Side-chain swaps in a minibinder against an EthD family reductase

The target was an EthD family reductase from the Terrabacteria group. Its site combined helices and strands, with hydrophobic side chains among polar groups.

Target sequence: MIRLQIFFAVDDDDRDAFEQMYHTVYVPALQRQQGYLGCSLLRRYPADVLDEFGGTPVPYTYQLELDFDTEENRRRWAASDDHEHAWTQASALATSVQSCGYDVVAAEPSVAPHAGPESRT

Starting minibinder, 67 residues: GVREILAYFRERMGDPERFQRALQQFVQRLRRKNRRIPEDLGPEQIEELLEENPEELANDLQAALLV

Computed backbone of the complex, before any changes:
């Protein structure tokens, strides 16, 4: 199982449009893909809230996470017309982007349990 | 440099038209940040613009290919 992370800097005036794009464009595009396992969108805390944590500020305001069962299915998604359409709309709302890919080496059930990972298929 | 970045992603994307659209999208993002960038740039001016922004170019093309 693999997880991709995309970091977006989105201006405050574009937050509602960006979140609407995620729900109406990016999620449906992913849900059509073979090997899609899930996604989430994280909105960074406001800067004054983050100052209470004492950590180093991150330059991004959103983080999109998505999971695929295999690298082959991820590559198929990345090469698809669905991906190009979804990515074009997401990236048009951001002033900068960065990304990373991960092998998921361990995962624990969340507070809202779901069916186990696709490891037995 | 930019030449290496472009060669790397041109090969990985495979489709020349897809690669050109990704470059056009990156240039459009730069224009949103800087309104002084003209809309009718020729190839040499586009190349100079990319050479001024090599990290952002690489990040954009990586995300377009990965996610």
């Amino acid at each position: 199982m693999i997880r991709l992370q995309i970091f977006f800097a989105v201006d405050d005036d574009d937050r509602d449009a960006f979140e609407q794009m995620y729900h109406t464009v990016y999620v449906p595009a992913l849900q059509r893909q073979q090997g899609y396992l899930g996604c989430s969108l994280l909105r960074r805390y406001p800067a004054d809230v983050l100052d209470e944590f004492g950590g180093t500020p991150v330059p991004y305001t959103y983080q999109l996470e998505l999971d695929f069962d295999t690298e082959e299915n991820r590559r198929r998604w990345a090469a698809s017309d669905d991906h190009e359409h979804a990515w074009t709309q997401a990236s048009a709302l951001a002033t900068s982007v960065q990304s990373c890919g991960y092998d998921v080496v361990a995962a624990e059930p969340s507070v809202a349990p779901h069916a186990g990972p696709e490891s037995r298929t | 440099g930019v030449r290496e970045i472009l060669a790397y992603f041109r090969e990985r994307m495979g489709d020349p038209e897809r690669f050109q659209r990704a470059l056009q999208q990156f240039v459009q993002r730069l224009r949103r940040k800087n309104r002084r960038i003209p809309e009718d740039l020729g190839p040499e001016q586009i190349e100079e613009l990319l050479e001024e922004n090599p990290e952002e170019l690489a990040n954009d093309l990586q995300a377009a290919l990965l996610v």

All structures and outcomes here were predicted by a structural model and remain unverified by experiment. Each variant was built from and compared with the best design so far, called the parent sequence. Residues belong to the binder unless marked as the target's.

1. R29→Y/Q62→E replaced a helix 2 arginine that hydrogen-bonded to the backbone of target S91 and A94, and a helix 4 glutamine bonded to target S99. Predicted affinity fell sharply. The model could not place the binder reliably, so neither swap could be singled out.

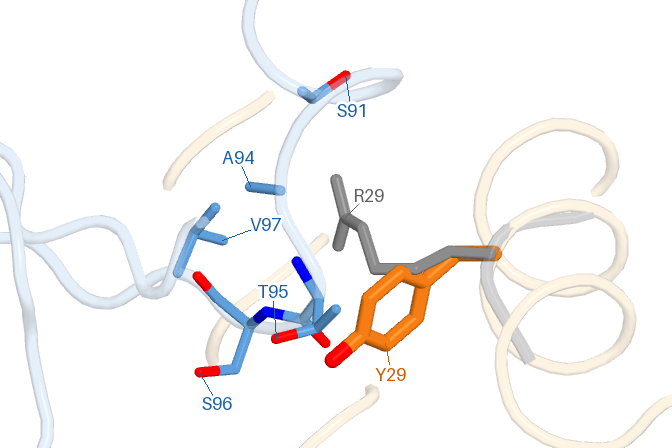
R29→Y overlaid on the parent pose near target S91, A94 and T95, with the old side chain gray, the new one orange and target residues blue. These views use one predicted model apiece and draw its polar contacts as dashes; the description keeps to bonds found in a majority of the models.

2. Q25→L/R29→L/R32→M/A63→L changed three residues hydrogen-bonded along target T88 to A94, and an alanine resting on target W87. The variant underperformed badly in silico and had no dependable binding position. Hydrophobic side chains cannot make those bonds, and leucine may also have crowded position 63.

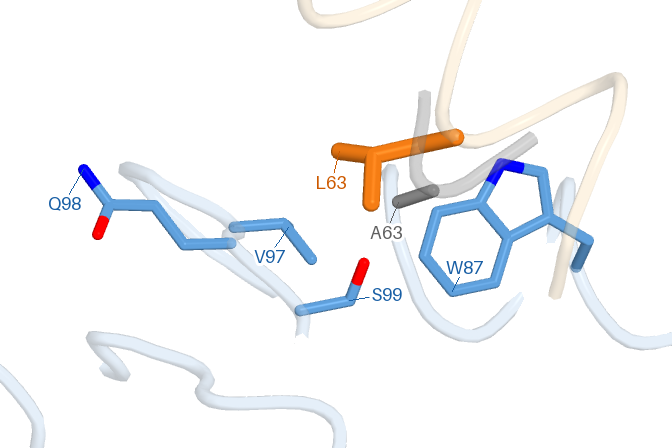
A63→L beside target W87, V97, Q98 and S99.

3. R18→D/R32→W/A64→S/L65→I altered residues touching target A78, A92, W87 and R74, respectively. The combination was expected to hurt greatly. Docking became uncertain, perhaps partly because both arginines had donated hydrogen bonds to the target backbone.

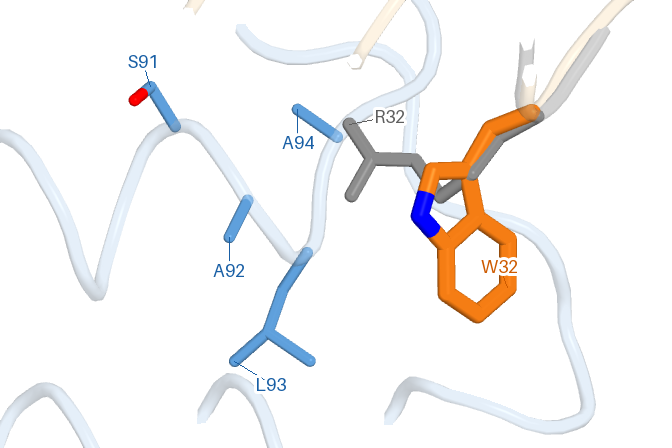
R32→W overlaid on the parent pose near target S91 to A94.

4. R32→I/L66→F replaced the arginine bonded to target A92 and a leucine nestled against target L4, R74, S99 and C100. Predicted affinity barely moved, and the parent sequence stayed. I32 still touched target A92, while F66 kept only its backbone bond to target R74. New bonds from R18 to target A79 and H83 may have offset the losses.

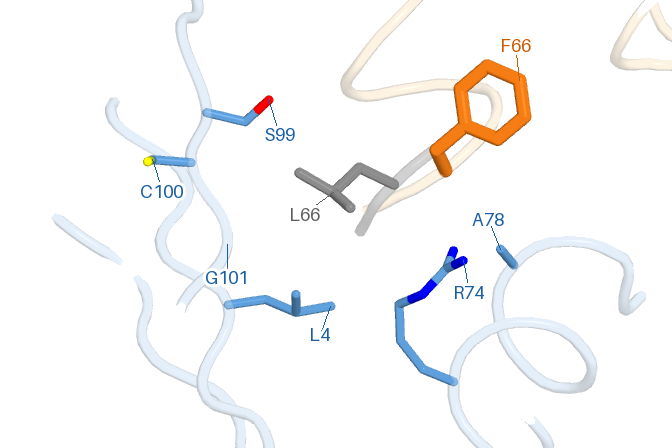
L66→F among target L4, R74, S99 and C100.

5. Q28→S/L66→F paired the same leucine swap with one at a position lacking steady target contact. The computed result was again level. F66 once more lost the leucine's packing, and Q62 lost its bonds to target S99, which V67 now touched. Those lost contacts appeared dispensable or replaceable.

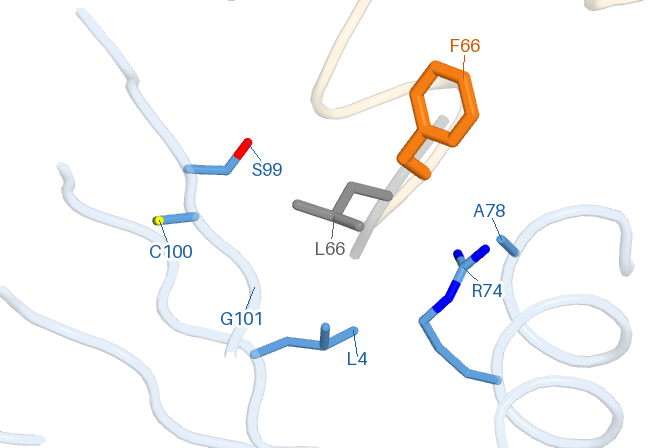
L66→F with target L4, R74, A78 and S99 to G101.

6. R32→K/K33→R/A58→R/V67→A changed residues touching target A92 and T95, an alanine without steady contact, and the terminal valine lying against target L4, I6 and W87. The set was expected neither to help nor to hurt, and was not kept. K32 formed a salt bridge with target D14, possibly balancing reduced packing at binder positions 66 and 67.

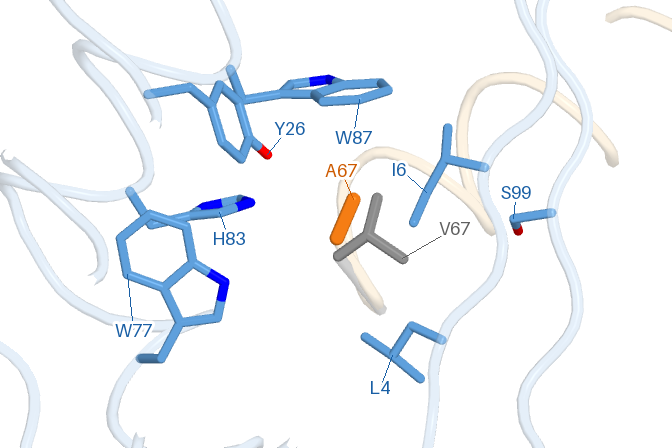
V67→A among target L4, I6, Y26, W77 and W87.

7. R29→F/L66→N replaced the arginine bonded to target S91 and A94 and the leucine beside target L4 and C100. Predicted affinity was lower, with no trustworthy placement. A rigid ring unable to donate hydrogen bonds plausibly suited that exposed target backbone poorly, although either swap could have contributed.

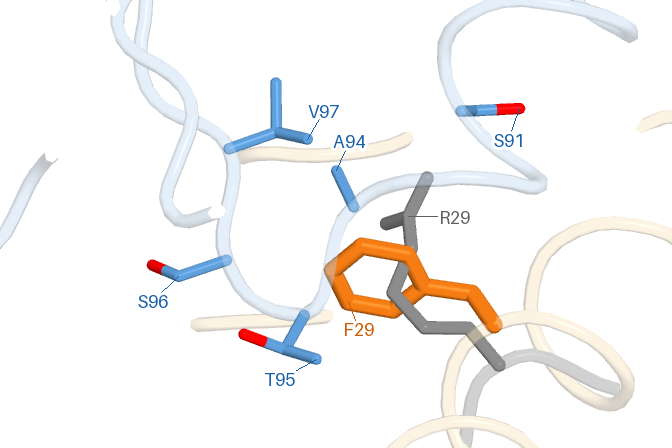
R29→F beside target S91 and A94 to V97.

8. R32→I/A64→G changed the residues against target A92 and W87. This variant underperformed in silico, and its position on the target was unresolved. Since I32 had been tolerated in variant 4, glycine was the likelier cause: it removes the methyl group that met the tryptophan and tends to destabilize helices.

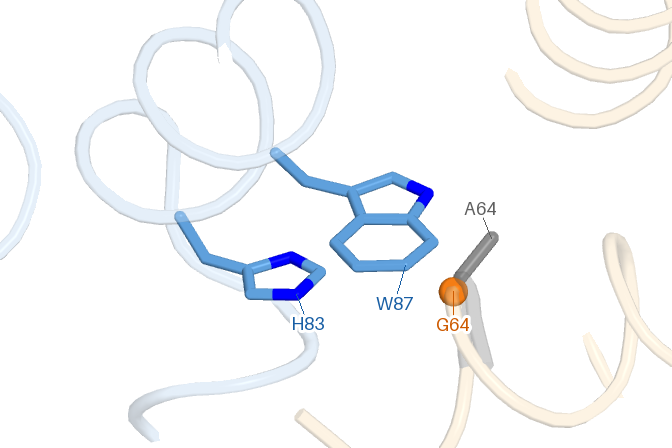
A64→G near target H83 and W87.

9. R18→M/R29→L/A63→L/L65→R replaced two arginines bonded to the target backbone, an alanine on target W87, and a leucine whose backbone bonded to target R74. A large fall in predicted affinity followed. No reliable complex explained it, though variant 2 had shared L29 and L63 and fared similarly.

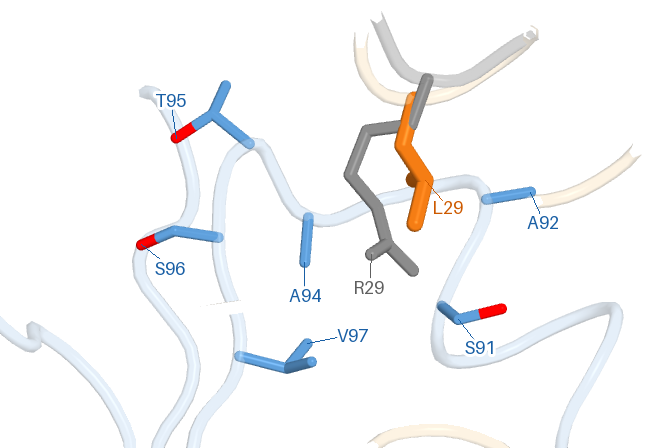
R29→L overlaid on the parent pose near target S91, A94, T95 and V97.

10. R29→Q/L66→N revisited the arginine at target S91 and A94 and the leucine at target L4 and C100. Predicted affinity was essentially unchanged, so the starting design remained the parent sequence. Q29 bonded to the backbone of target S91, and N66 kept only its backbone bond to target R74. Variant 7 differed only at position 29, so glutamine suited it better than phenylalanine, probably through its smaller, polar side chain.

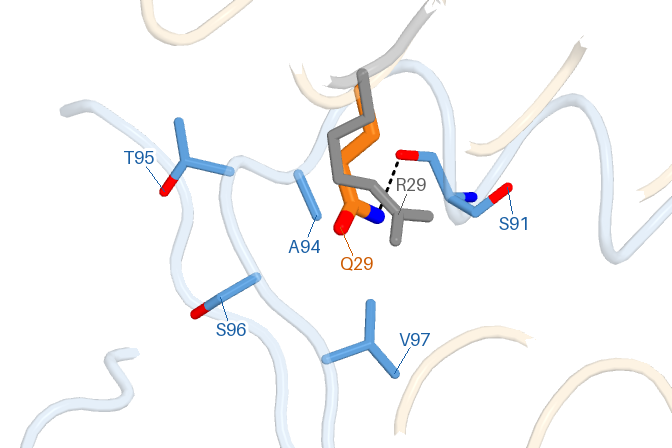
R29→Q beside target S91, A94 and T95.

11. R29→Q/L41→P/Q45→L/D60→F changed that arginine again, two residues without steady target contact, and an aspartate that only grazed target W87 and V97. The variant strongly outperformed in silico and became the parent sequence. F60 packed against target W87, S91 and V97, Q29 bonded to the backbone of target S91 and A94, and N59 reached target Q98. Covering a hydrophobic patch with a ring instead of a charge was the likeliest benefit, although no variant isolated it.

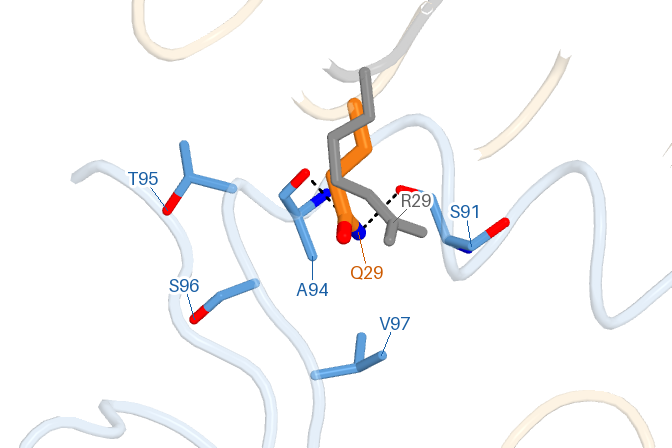
R29→Q with target S91 and A94 to V97.

12. M13→F/V67→A changed a helix 1 methionine without steady contact and the terminal valine, which now lay against target I6 and target L66. Predicted affinity rose, and both swaps were carried forward. A67 added contact with target L4, and its backbone bonded to target Y26 and H83 rather than Y26 and W77. A smaller terminus may have seated better, or F13 may have stabilized the binder's fold.

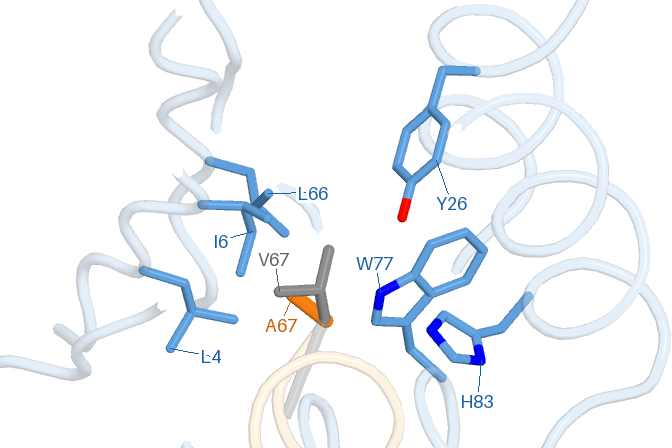
V67→A among the target's L4, I6, Y26, L66, W77 and H83.

13. R21→M/A63→I/L66→F/A67→K replaced the salt-bridge partner of target E84 and three residues packed around target W87, C100 and I6. Predicted affinity was much lower. M21 lost steady contact, and F66 lost its packing. I63 touched more of the target and K67 bonded to target S99, but hydrogen bonds from R18, Q29 and L65 were lost, suggesting that the bulkier end had shifted the binder.

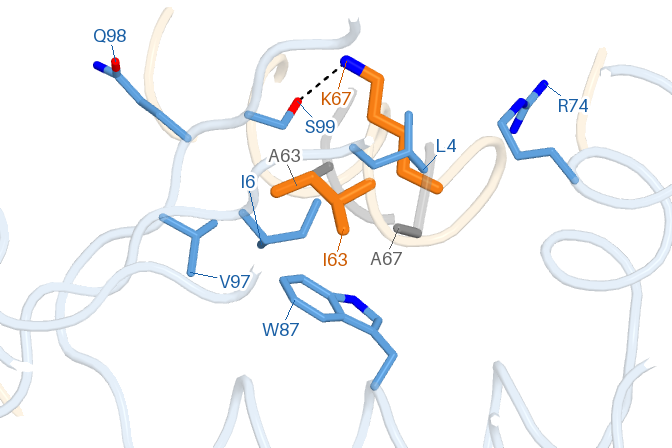
A67→K/A63→I near target L4, I6, W87 and S99.

14. Q29→T/N34→D changed the glutamine bonded to target S91 and A94 and a loop residue without steady contact. The pair was expected to help and entered the parent sequence. T29 rested against target A94 and T95 without those hydrogen bonds, while D34 made no lasting contact. The contacts did not explain the gain.

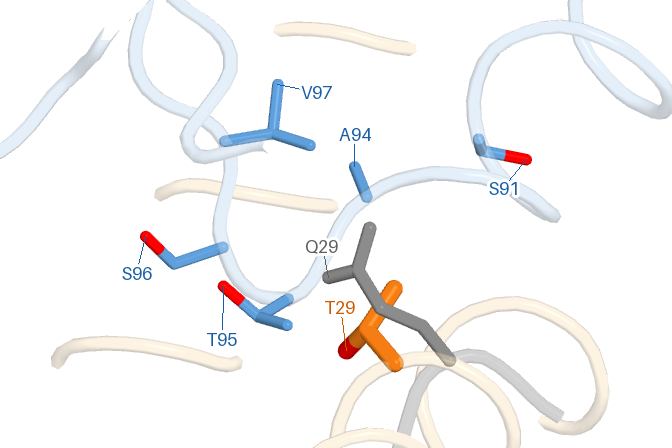
Q29→T beside target S91, A94, T95 and S96.

15. N59→K/F60→M/A64→G/L65→I altered helix 4 residues that together touched target R74, W87, S91, V97 and Q98. The variant underperformed severely in silico and could not be placed with confidence. Removing both the ring and the methyl group from beside target W87 was a plausible cause, consistent with variant 8.

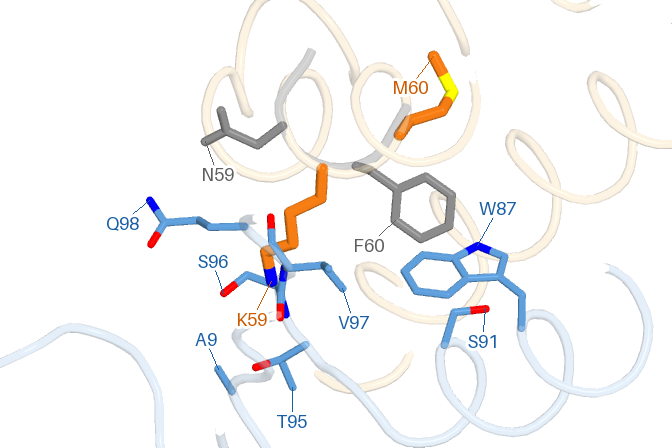
N59→K/F60→M overlaid on the parent pose near target W87, S91, V97 and Q98.

16. K33→R/A63→M replaced a lysine bonded to the backbone of target T95 and an alanine on target W87. Predicted affinity dropped steeply, leaving no dependable binding position. R33 had been tolerated in variant 6, whereas every variant enlarging A63 fared badly, so crowding at 63 was the more probable cause.

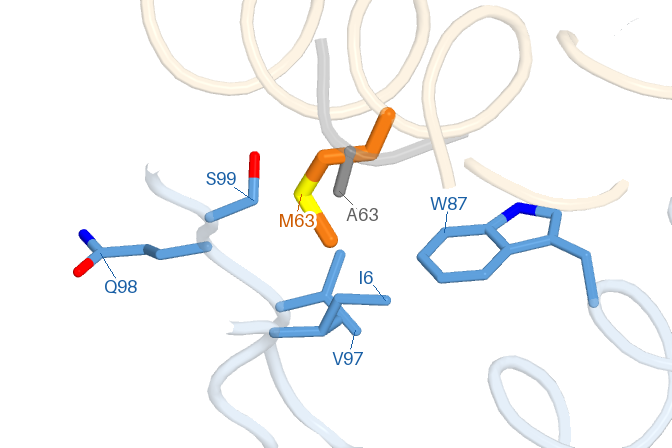
A63→M near target I6, W87, V97 and S99.

The best design was variant 14, with far higher predicted affinity than the start. Altogether it carried M13→F/R29→T/N34→D/L41→P/Q45→L/D60→F/V67→A.

Final sequence: GVREILAYFRERFGDPERFQRALQQFVQTLRRKDRRIPEDPGPELIEELLEENPEELANFLQAALLA

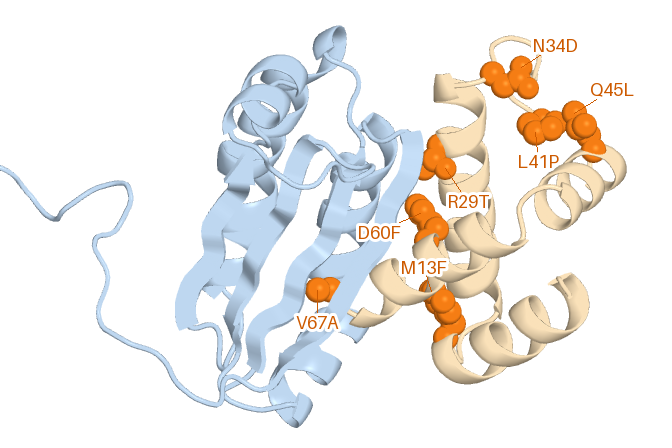
The final complex, with the target pale blue, the binder pale orange and side chains differing from the start as orange spheres.

The predictions favored a close hydrophobic fit around target W87, with an aromatic ring at binder position 60 and alanines at 63 and 64. They also favored a small residue at 67, packed near target L4 and I6 with its backbone bonded to target Y26 and H83. Positions 65 and 66 held target R74 through their backbones, and 66 accepted quite different side chains.

Along helix 2, the favored face was polar: threonine or glutamine at 29, R21 paired with target E84, R32 with target D14, and hydrogen bonds from R18, Q25 and K33. The predictions disfavored variants with extra bulk at 63, glycine at 64, lysine at 67, or leucine or an aromatic ring at 29. Because swaps always came in groups, most of these preferences remained inferences.